# A minibinder against a Burkholderiaceae bacteriophage protein

The starting design is a 71-residue helical minibinder that lays its second and third helices against a bacteriophage protein from Burkholderiaceae. All structures and binding effects here are computed, and only experiments could confirm them.

Target sequence: MRKVIPFGRRAVAPNTPRDVEANCAHRNLRLVEQSDIVMCAVCHATLSPIWALSMLSEQYAFAMAHIDRLKSRIELADARILELSQELDAMLPGEKKPE

Starting binder: GPLTPAQWRELLREVGEVIESPGVEPPARARARRILALARAVVRTEATPDSLAKLRRILDRVADEIRRRLQ

Predicted starting complex, target first:
């Protein structure tokens, strides 16, 4: 069952235009855990559990990569601040800054 | 070879233990719990060879990411 989503091979296809539901990317998921039903919280389409899991996993991986990039920018800024503080200490007696 | 249903239950239990590790940040834990709940749904309702292979890769990735963040 390629798509346990209710509408056929391409979900009548997920890309078929119609109101808001036709253009929904299904980014907001609702899981009814007792019945293993997965649906979009916006358009209420029933979704394949493996499709939903893949999308959520990709969203998680993307968010983590973004956080890692932000951490790297912060580390570079901290290193630059330390370099400037050391340069000032070498030029100006008694002027020290913690990290 | 393919995992038996008992092996799938054990794998999901082990991933659950990783998710509940004390050092996991609450927002990450909440997302991982949703992934685990969906994984159970895949095993129960969508247990094709292709789905289970993809599920295994996703679970391995999530567990590895959590372990990496705990170091």

On binder helix 2, Ile35, Leu38 and Val42 cover a nonpolar target surface that includes Pro49, Ile50, Leu53 and Leu56, while binder Ala41, Arg44 and Thr45 gather around target Asp36. Binder Glu46 sits in the following loop, and helix 3 then runs along the target from Ile50 to Met64. Each candidate is compared with the incumbent, the best design so far, and all replacements are in the binder.

## The contact helices and their connecting loop

The first candidate combines E46Q and K54E, and its predicted affinity is lower. In the incumbent, binder Glu46 hydrogen-bonds to target Ser48 and the Ile50 backbone, and binder Lys54 to target Ser54. Changing both charges may disturb these bonds, but the candidate has no reliable pose to check.

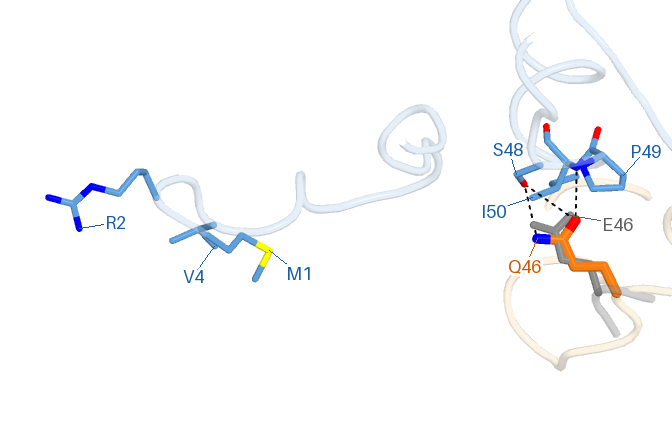
E46Q, with the old side chain gray and the new one orange, beside target Ser48, Pro49 and Ile50 in blue. These views use one predicted model apiece and draw its polar contacts as dashes; the text goes by what most predictions agree on, which may be fewer bonds.

A28L with R68Y is expected to reduce affinity greatly. Binder Ala28 only grazes target Tyr60, and binder Arg68 has no lasting partner. With the new placement uncertain, these sparse contacts leave the loss unexplained.

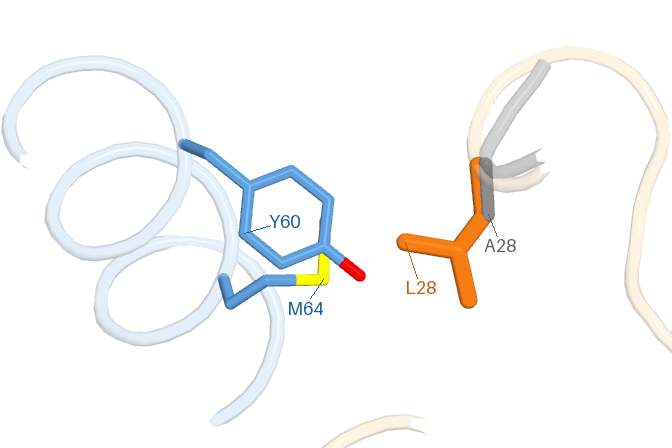
A28L, overlaid on the earlier pose, near target Tyr60 and Met64.

For A41H with T45E, predicted affinity is much lower. Both original residues rest against target Asp36, and binder Ala41 also meets target Pro49. No dependable pose emerges; glutamate might repel the aspartate, or the histidine ring might fit poorly.

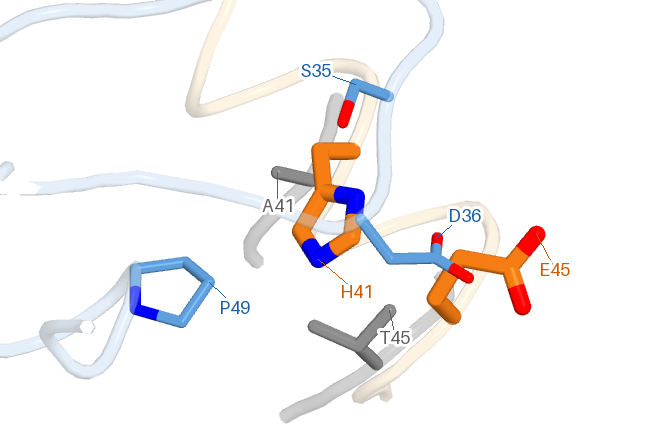
A41H and T45E beside target Ser35, Asp36 and Pro49.

Pairing S51G with R61S lowers predicted affinity. Binder Ser51 sits against target Ile50, which glycine hardly reaches, and shortening binder Arg61 removes its hydrogen bond to target Ser57. New contacts from helix 2 to target Leu56 and Ala63 apparently do not compensate.

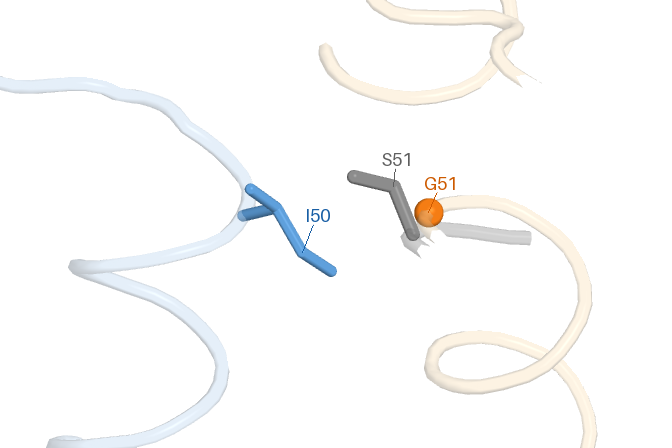
S51G next to target Ile50.

R34G and A39L together are expected to reduce affinity. Binder Leu39 gains packing against target Leu53, but the hydrogen bond from binder Arg34 to the target Leu29 backbone disappears, and binder Arg31 and Ile35 lose their packing. Glycine's flexibility may also unsettle helix 2.

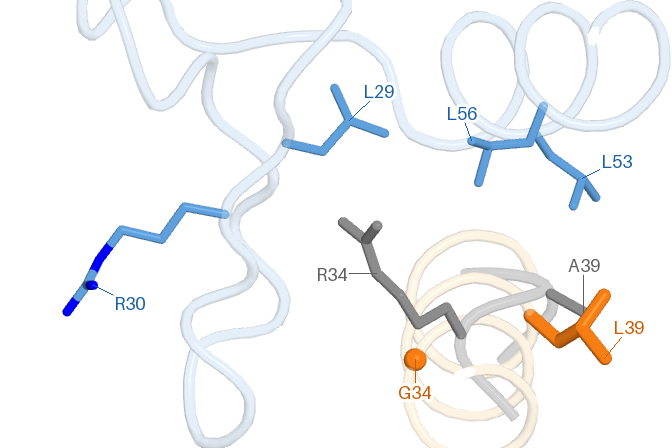
R34G and A39L with target Leu29, Arg30, Leu53 and Leu56.

With V42L and K54E, predicted affinity is far lower. Binder Val42 normally nestles against target Pro49 and Ile50, where leucine may be too long, although this candidate cannot be placed reliably. K54E also appears in the first candidate, so the charge reversal remains a suspect.

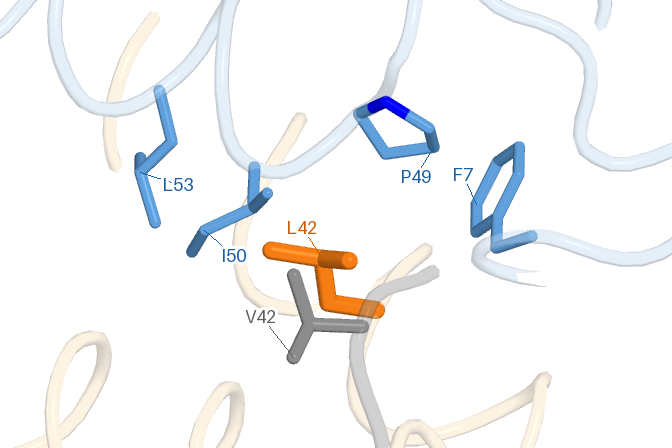
V42L among target Pro49, Ile50 and Leu53.

V42W plus E46L is expected to reduce affinity sharply. Tryptophan needs much more room than valine beside target Pro49, and a leucine side chain cannot make the hydrogen bonds of binder Glu46. Without a trustworthy pose, either explanation is an inference.

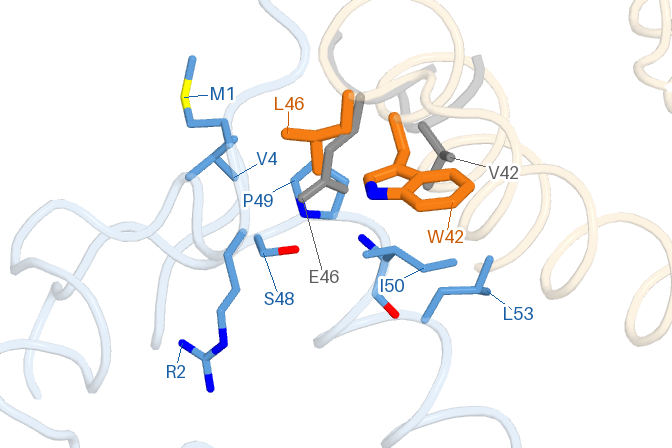
V42W and E46L, overlaid on the earlier pose, near target Ser48, Pro49, Ile50 and Leu53.

## The Asp36 patch and the face of the target helix

The candidate carrying P27I and A41I has much higher predicted affinity and becomes the incumbent. Binder Ile41 keeps alanine's contacts with target Asp36 and Pro49 and also reaches target Val38, plausibly filling a nonpolar gap. Binder Ile27, like the proline before it, makes no steady contact here, but it could affect the start of helix 2. Both replacements carry forward, and their contributions cannot be separated.

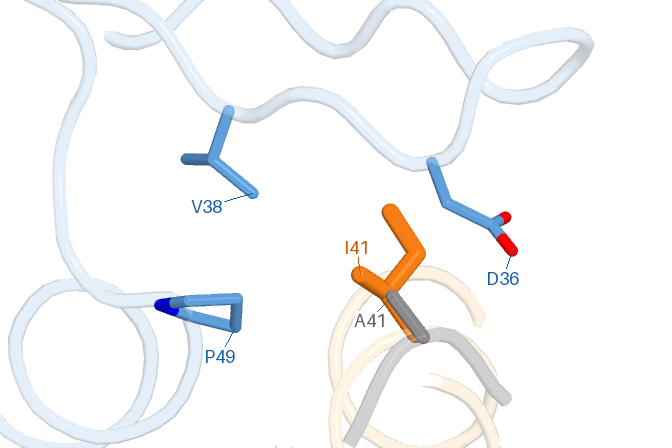
A41I against target Asp36, Val38 and Pro49.

K54W with I58Y leaves predicted affinity about the same, so neither is kept. Binder Trp54 retains lysine's contact with target Ile50 and adds Leu53 and Ser54. Binder Tyr58 keeps target Ser57 but gives up Leu53, so gain and loss may cancel.

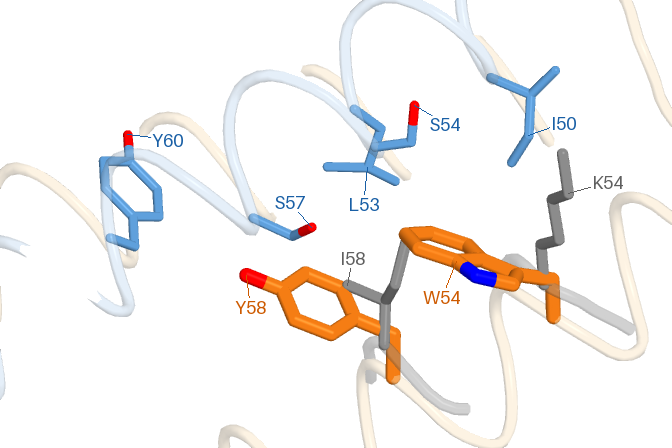
K54W and I58Y along target Ile50, Leu53, Ser54 and Ser57.

Predicted affinity is essentially unchanged by R31T and V62W, and the incumbent stays. Both positions touch target Tyr60 before and after, suggesting that its ring accepts varied neighbours. Elsewhere, binder Ile58 shifts from target Ser57 to Ser54, and binder Ile35 leaves target Leu53.

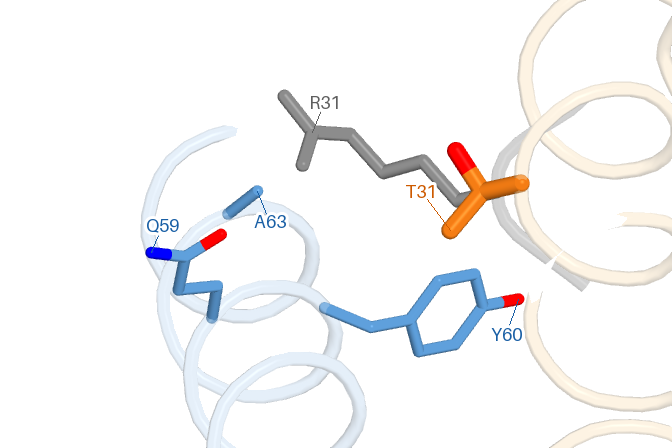
R31T near target Gln59, Tyr60 and Ala63.

## Around Pro49 and out to Lys71

Combining V42W with E46I gives far lower predicted affinity. As with the earlier tryptophan pair, no reliable pose results. Both candidates put bulk beside target Pro49 and remove the carboxylate that bonds to target Ser48 and the Ile50 backbone, so crowding and lost hydrogen bonds remain competing explanations.

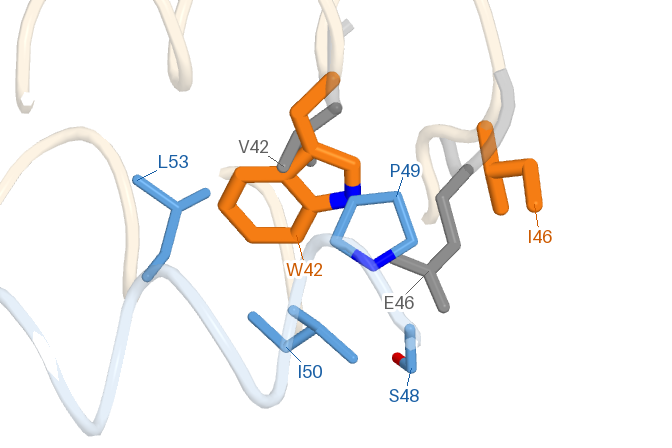
V42W and E46I beside target Ser48, Pro49, Ile50 and Leu53.

I41Y and S51Y are expected to reduce affinity substantially. Binder Ile41 fits among target Asp36, Val38 and Pro49, and binder Ser51 lies against target Ile50. Either site may lack room for an aromatic ring, though the new arrangement is uncertain.

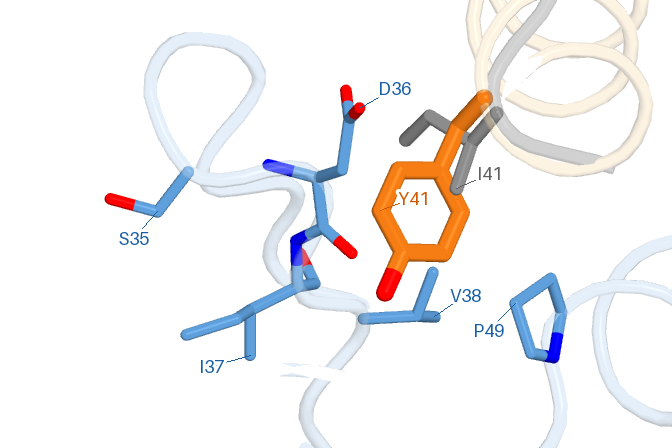
I41Y, overlaid on the earlier pose, with target Asp36, Val38 and Pro49.

For E25W with S51R, predicted affinity is lower. Binder Glu25 forms a salt bridge with target Lys71, which tryptophan trades for packing against Ile67 and Lys71. Binder Arg51 still touches target Ile50. The cost may lie in arginine's size or in placing a large nonpolar group on a loop.

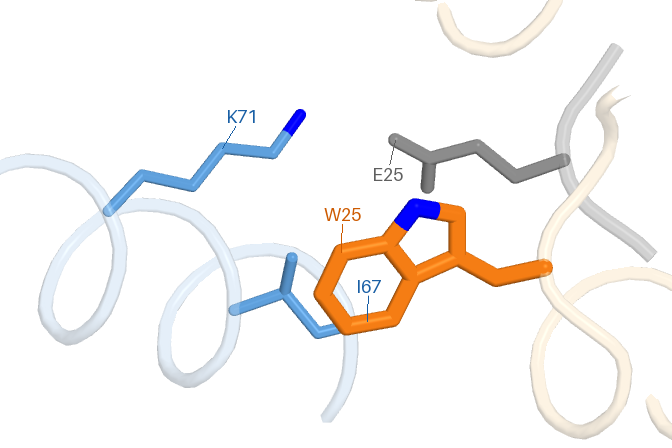
E25W beside target Ile67 and Lys71.

I41M together with T45G makes predicted affinity much lower. Binder Met41 reaches target Leu31 and Glu33 but leaves Pro49, while binder positions 44 and 45 both stop packing against target Asp36. The longer reach seems a poor exchange for that close fit, and glycine may loosen the end of the helix.

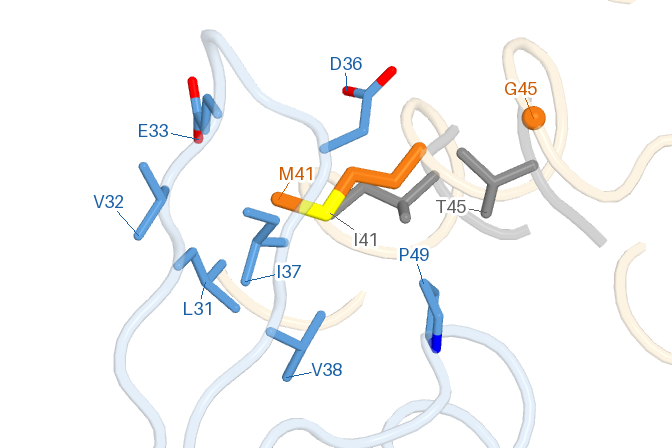
I41M and T45G with target Leu31, Glu33, Asp36, Val38 and Pro49.

## The surface around Leu53 and its edges

E25R with I58V has little effect on predicted affinity and is not retained. Binder Val58 preserves contact with target Leu53 and Ser57, and binder Leu55 now also meets that leucine. Binder Arg25 puts a like charge beside target Lys71, so the original salt bridge appears dispensable, at least in this pairing.

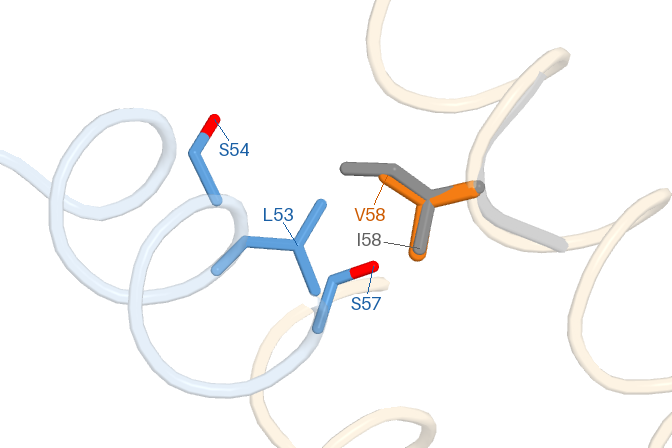
I58V facing target Leu53, Ser54 and Ser57.

L11F and T45P are expected to reduce affinity greatly. Binder position 11 has no steady target contact in either form, while Pro45 loses threonine's contact with target Asp36. Nearby packing rearranges: despite some gains, binder Ile35 leaves target Leu53 and binder Val42 leaves target Ile50. Proline, which lacks a backbone amide hydrogen, may distort helix 2, though phenylalanine could also disturb the fold.

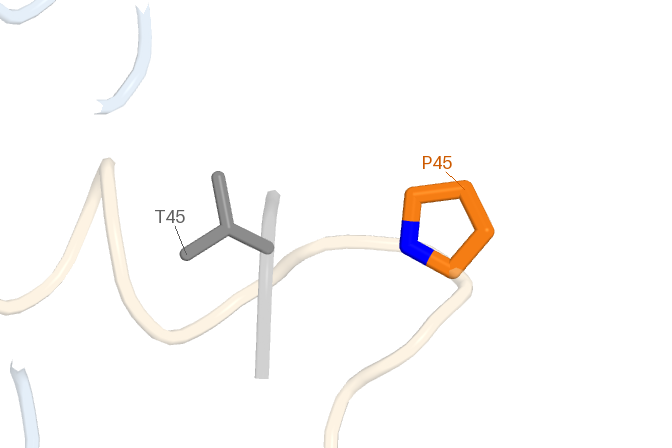
T45P, with the old binder overlaid on the new pose and no target residue near enough to draw.

With L38M and I58D, predicted affinity is about level, and the incumbent stands. Binder Met38 keeps leucine's nonpolar partners and adds target Pro49. Binder Asp58 exchanges packing against target Leu53 and Ser57 for a hydrogen bond to that serine, suggesting that this position accepts quite different chemistry.

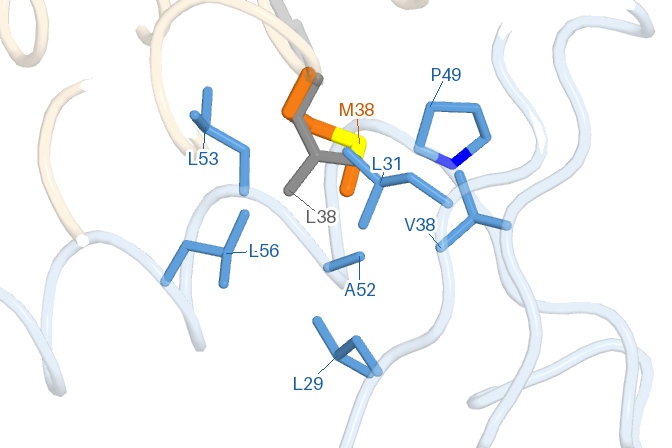
L38M among target Leu31, Val38, Pro49, Ala52, Leu53 and Leu56.

L55A with R61F is expected to enhance affinity, and both replacements are kept. In the incumbent, binder Arg61 merely brushes target Ser57, whereas phenylalanine lies against target Tyr60 and Ala61. Binder position 55 stays in marginal contact, while binder Leu38 gains target Pro49 and binder Val42 gains target Leu53. Aromatic packing is a plausible cause, but the smaller alanine may also let the helices settle.

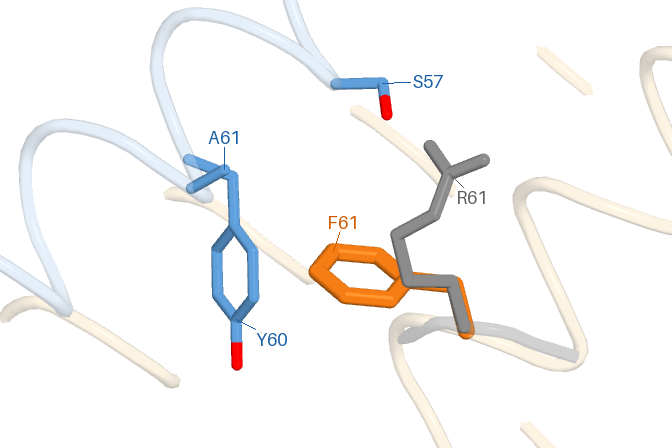
R61F beside target Ser57, Tyr60 and Ala61.

## The whole interface

The best design carries P27I, A41I, L55A and R61F, and its predicted affinity is much higher than that of the starting binder.

Final binder: GPLTPAQWRELLREVGEVIESPGVEPIARARARRILALARIVVRTEATPDSLAKARRILDFVADEIRRRLQ

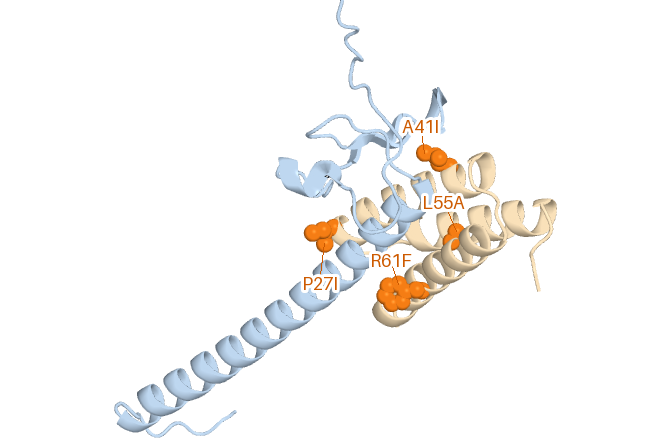
The final complex, with the target pale blue, the binder pale orange and the side chains changed from the start as orange spheres.

The predictions favor a nonpolar centre on binder helix 2: Ile35, leucine or methionine at 38, and the compact, branched Ile41 and Val42, covering the target around Val38, Pro49 and Leu53. Farther along, they favor binder Phe61 against target Tyr60, accompanied by Ala55 in the binder. Binder Ile27 also reaches target Ile67 in the final model.

Around this centre, they favor keeping the binder's polar contacts: Arg34 to the target Leu29 backbone, Arg44 and Thr45 to target Asp36, and Glu46 to target Ser48 and the Ile50 backbone. Serine remains preferred at binder position 51, whereas 31, 58 and 62 appear tolerant.

Because replacements come in pairs, the cautions are provisional. In the binder, the predictions argue against aromatic rings at 41 or 51, larger side chains at 42, losing the carboxylate at 46, glutamate at 45 or 54, and glycine or proline at the helical contact positions tried.